Interviewer: The target is an RNase H family protein from Bacillaceae: MNVAIYTDGSCLNNGQPDASAGWAVVIKGDIKTTISGKLPGEKQTNNRAELFGLLKALEWVKNHPEAKAAIYSDSKIAIDGLLGDSQRKANRDIWVDIEQICPDIASQLIIVQHVDREENKEADELARKAANALLIFN

The starting minibinder is: MKLKVDVFLFDGDKVIEISPDDIKQEKIGDDIYRLRFKYDDEVYVVPFPEFRGKSGKAFILVYFDDNFFKIKIRAE

Designer: All structures and binding effects here are model predictions, so experiments might show something different.

Interviewer: What does R74Y do to the binder?

Designer: It scores above the start and becomes the incumbent. With Arg74 in strand 7, the binder has no reliable placement. With Tyr74 it settles, the tyrosine lying against target Asp85 and hydrogen-bonding to it.

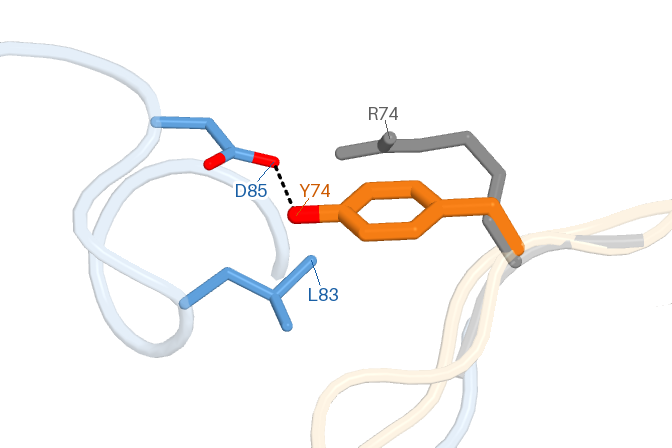
R74Y near target Leu83 and Asp85, with the old side chain gray, the new one orange and target residues blue. The close-ups each come from a single predicted structure, whose polar contacts are dashed; the discussion ignores those that don't recur across predictions.

Interviewer: What about F59L+Y74L?

Designer: That mutant scores far below the incumbent, with no settled pose. Binder Phe59, in strand 6, normally rests on target Leu82, Leu83 and Val112. Leucine at 74 cannot supply tyrosine's hydrogen bond, which may matter, but the effects aren't separated.

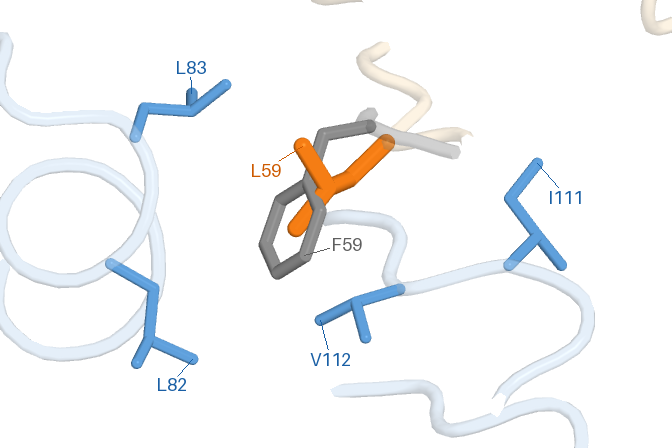
F59L laid onto the earlier pose, beside target Leu82, Leu83 and Val112.

Interviewer: And F51L+F59I?

Designer: It is expected to hurt badly, and placement becomes uncertain. The binder gives up the loop ring of Phe51, which meets target Gln113, while isoleucine's early branching may fit target Leu82 and Leu83 poorly.

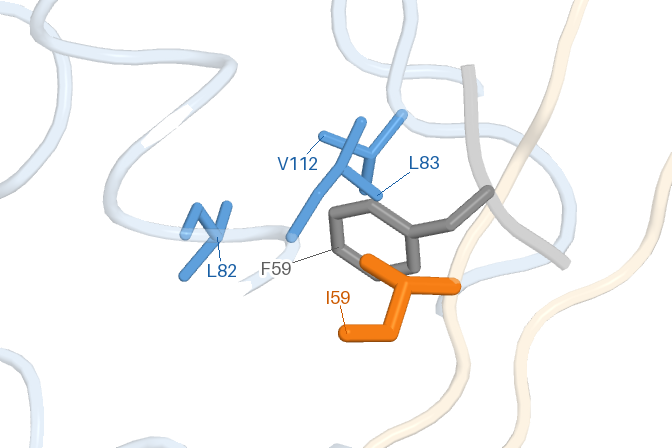
F59I beside target Leu82, Leu83 and Val112.

Interviewer: How does A58N+K70I+Y74N fare?

Designer: It is far less likely to bind, by the model, and finds no clear pose. Binder Ala58 beside target Ile111 turns polar, binder Lys70 gives up the amine bonding to target Leu82's backbone, and the ring at 74 goes. Any could be responsible.

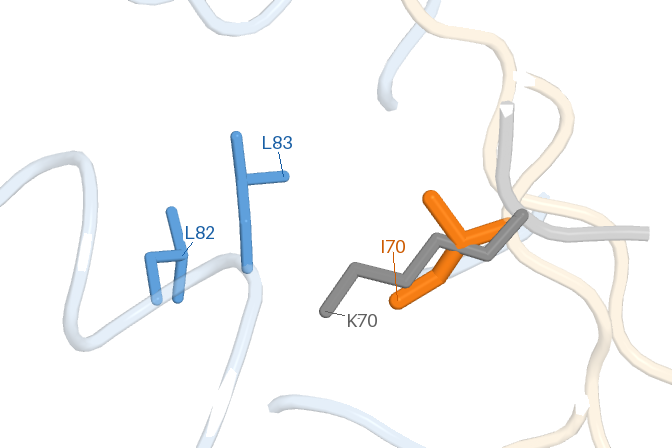
K70I beside target Leu82 and Leu83.

Interviewer: What happens with K70R+Y74W?

Designer: The modelled interaction gets much weaker, with no dependable placement. Keeping a positive charge and an aromatic ring in strand 7 isn't enough, perhaps because tryptophan lacks the hydroxyl suited to target Asp85.

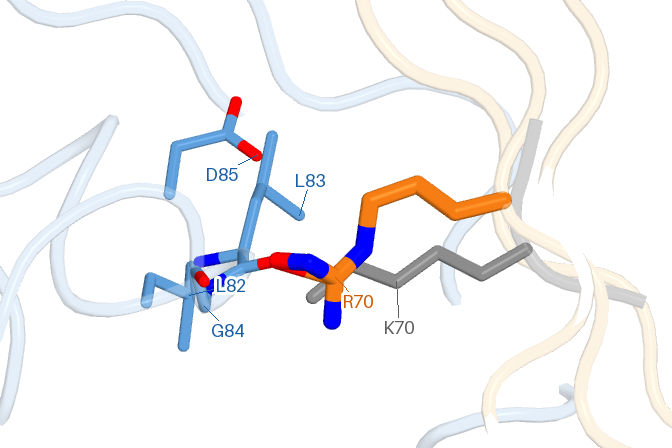
K70R near target Leu82, Leu83 and Asp85.

Interviewer: And A58M+Y74R?

Designer: It scores far below the incumbent. Methionine adds bulk beside target Ile111 and Gln113, while position 74 reverts to arginine. Like the start, this mutant fails to settle, which suggests the tyrosine is missed.

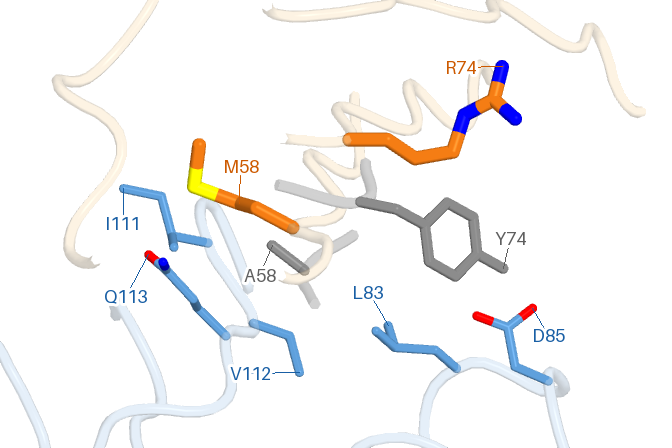
A58M+Y74R with target Asp85, Ile111 and Gln113.

Interviewer: What does F51Y+R52L do?

Designer: It is expected to hurt greatly, leaving the pose unresolved. Arg52, in the binder's loop, hydrogen-bonds to target Tyr6 and Tyr72, which leucine's side chain cannot do. The added hydroxyl at 51 may also contribute.

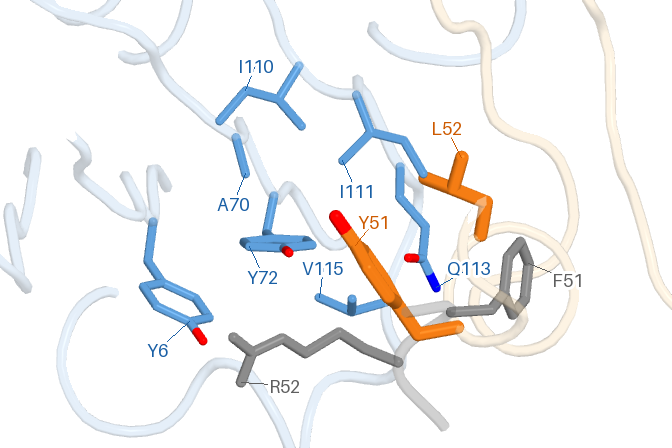
F51Y+R52L laid onto the earlier pose, near target Tyr6, Tyr72 and Gln113.

Interviewer: How about F51W+F59L?

Designer: The modelled interaction gets stronger, and both mutations are kept. Binder Trp51 still meets target Gln113. Binder Leu59 covers target Leu82 and Leu83 and retains the backbone bond to Val112, though it stops packing there. Binder Pro49 reaches target Ile110, and binder Lys57 replaces Lys72 in a salt bridge with target Asp85, while binder Tyr63 loses packing against target Ala106. Leucine is evidently acceptable here, casting suspicion on Y74L in the earlier pair.

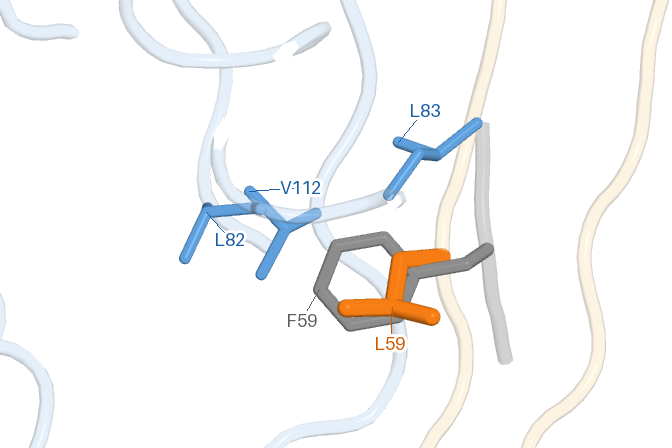
F59L beside target Leu82, Leu83 and Val112.

Interviewer: And V46L+G53S?

Designer: That scores far below the incumbent and has no reliable pose. Binder Val46, in strand 5, makes no lasting contact, and loop Gly53 only grazes target Glu119, so the contacts don't explain it.

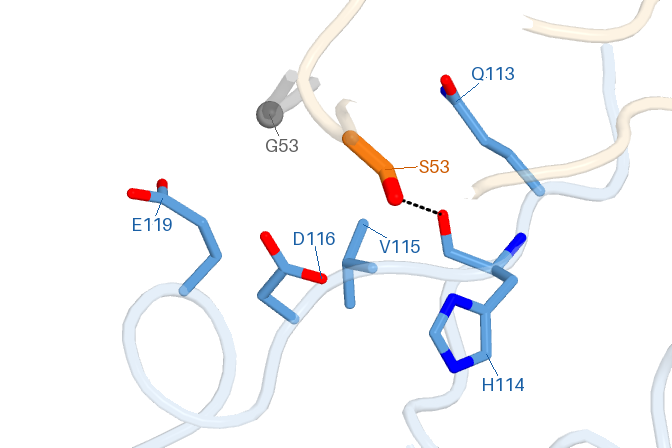
G53S near target His114, Val115 and Glu119.

Interviewer: What comes of L59A+L61A?

Designer: Binding becomes far less likely, by the model, and the binder no longer settles. These strand 6 leucines cover target Leu82, Leu83 and Ala106. Alanines are probably too short to bury that hydrophobic surface.

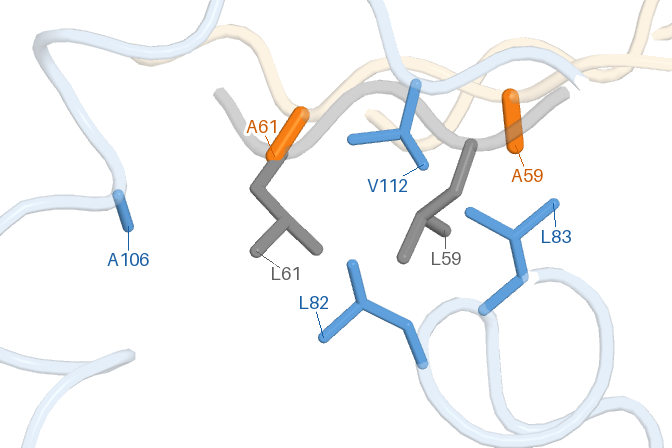
L59A+L61A with target Leu82, Leu83 and Ala106.

Interviewer: And E42K+S55Y?

Designer: The modelled interaction gets much weaker, and the pose becomes uncertain. Binder Glu42 has no steady partner, and loop Ser55 only brushes target Gln113 and His114, leaving no clear explanation.

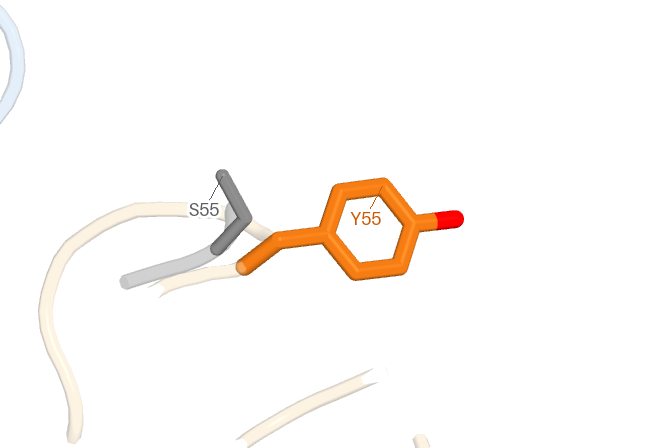
S55Y, with no target residue close enough to draw.

Interviewer: What about K72L alone?

Designer: It is expected to hurt severely, with no stable placement. Binder Lys72, in strand 7, lies along target Leu83 and hydrogen-bonds to its backbone. Leucine offers only hydrocarbon, so the amine seems important.

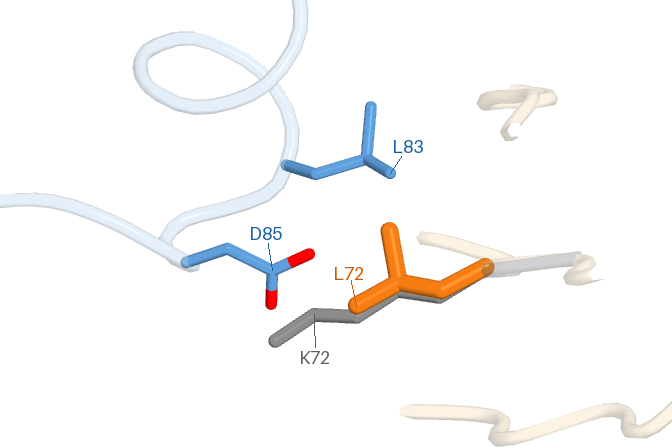
K72L near target Leu83 and Asp85.

Interviewer: How does R52W+G56L do?

Designer: It scores far below the incumbent, without a convincing pose. Binder Arg52 lies against target Tyr72 and Val115, and binder Gly56 skims target His114. A broad ring or the loss of glycine's flexibility might disrupt this loop.

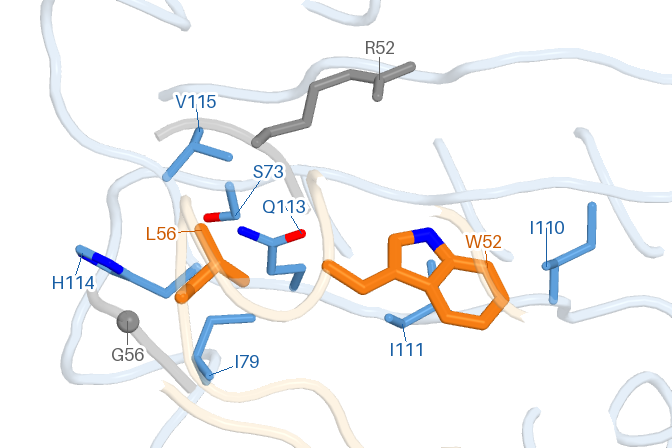
R52W+G56L laid onto the earlier pose, near target Gln113, His114 and Val115.

Interviewer: And W51P+S55Y?

Designer: This mutant is more likely to bind, by the model, and becomes the incumbent. Where serine made only glancing contact, binder Tyr55 nestles against target Lys76, Asp80 and His114, hydrogen-bonding to Asp80. Binder Pro51 hardly reaches target Gln113, whose hydrogen bond shifts from the backbone of binder Arg52 to that of Pro49. Binder Lys54 gains a backbone bond to target Asp116. Since S55Y fares badly alongside E42K, proline may shape the loop to accommodate it.

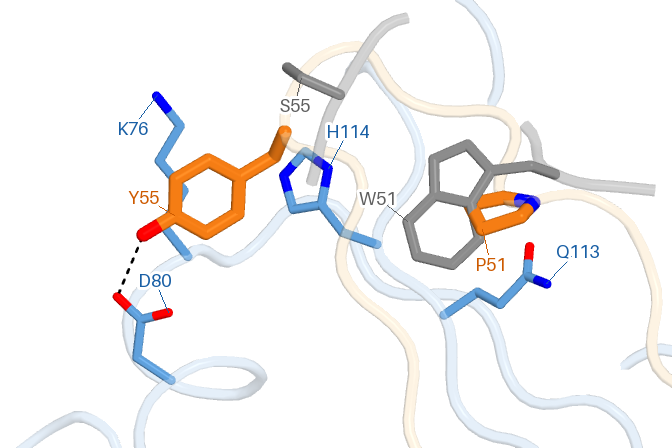
W51P+S55Y, with the old binder laid onto the new pose, near target Lys76, Asp80, Gln113 and His114.

Interviewer: What does A58M do by itself?

Designer: It is expected to help, and it stays. Alanine touches only target Gln113, whereas the longer, flexible methionine also reaches Ile111. Binder Leu61 and Phe68 gain contacts with target Ile110 and Cys102, respectively. This points to Y74R as the problem in A58M+Y74R, although the background has changed.

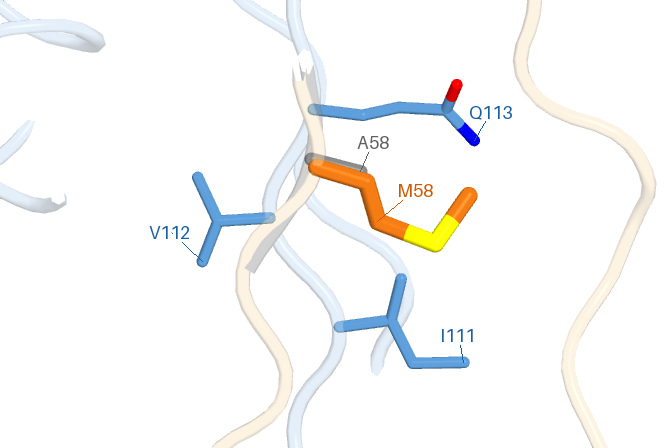
A58M beside target Ile111, Val112 and Gln113.

Interviewer: And I18V+V62Y+K70L?

Designer: The modelled interaction gets weaker. Binder position 18 makes no steady contact either way, 62 loses target Leu109, and 70 loses its faint touch on target Leu82. Binder Ile60 and Tyr63 also let go of target Ile111 and Pro103, so the bulky tyrosine at 62 may disturb strand 6.

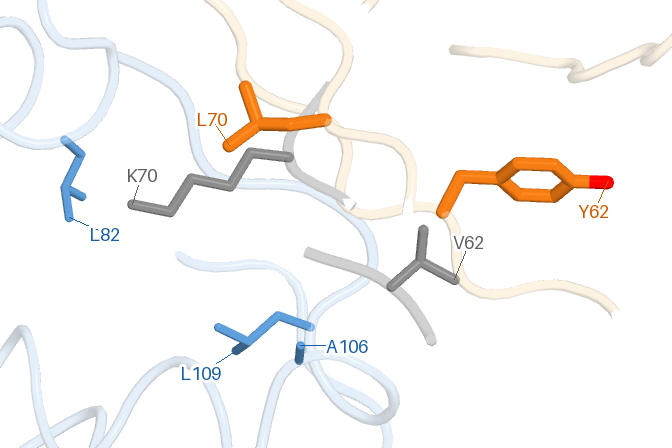
V62Y+K70L near target Leu82, Ala106 and Leu109.

Interviewer: What about V45S?

Designer: It scores about level with the incumbent and isn't kept. Neither valine nor serine at this strand 5 position holds a target contact, which fits the result.

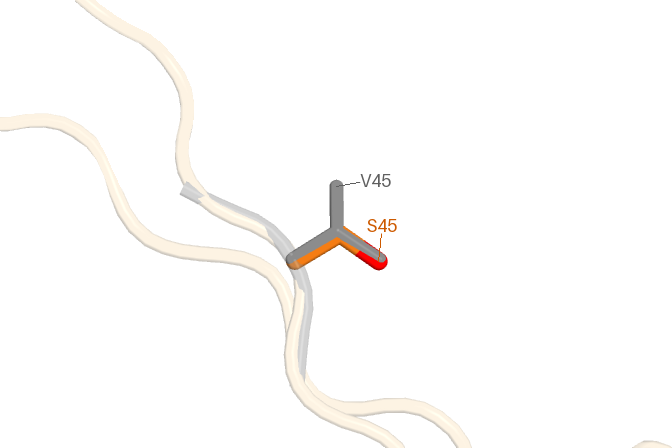
V45S, with no target residue near enough to show.

Interviewer: And E42K+V46L+G53S?

Designer: It scores above the incumbent and replaces it. Binder Leu46 sits against target Leu109, which valine only grazed. Binder Ser53 hydrogen-bonds to target His114's backbone and side chain and touches Val115, where glycine merely brushed Asp116. Binder Lys42 has no steady partner, and Lys54 loses its backbone bond to target Asp116. All three mutations appear in earlier losing mutants, so their value seems to depend on the surrounding sequence.

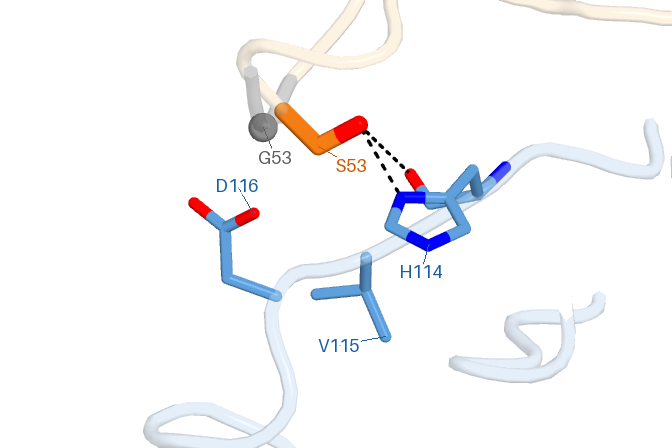
G53S beside target His114, Val115 and Asp116.

Interviewer: Which design is best overall?

Designer: That one, which scores far above the start and carries E42K+V46L+F51P+G53S+S55Y+A58M+F59L+R74Y: MKLKVDVFLFDGDKVIEISPDDIKQEKIGDDIYRLRFKYDDKVYVLPFPEPRSKYGKMLILVYFDDNFFKIKIYAE

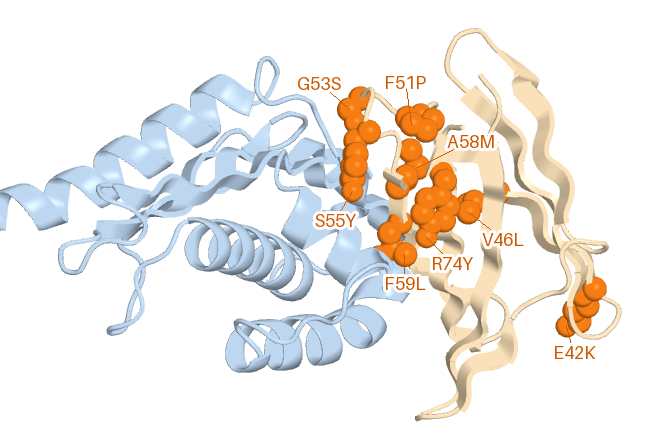
The final complex, with the target pale blue, the binder pale orange and side chains that differ from the start as orange spheres.

Interviewer: What does this target want from a binder?

Designer: The predictions favor a binder strand that pairs its backbone with target Ile110, Val112 and His114. Along it, hydrophobic Met58, Leu59 and Leu61 cover target Ile111, Leu82, Leu83 and Ala106, while binder Val62 and nearby Leu46 meet target Leu109.

Around that core, they favor hydrogen-bonding side chains: binder Tyr74 for target Asp85, Tyr55 for target Asp80, Lys72 for target Leu83's backbone, Ser53 for target His114, and Arg52 for target Tyr6, Tyr72 and Glu119. Single mutations support Tyr74, Lys72 and Met58, while the rest are inferred from combinations.

They disfavor leucine at binder position 72 and, less certainly, replacing Tyr74 or Arg52, trimming both strand 6 leucines to alanine, or enlarging Val62.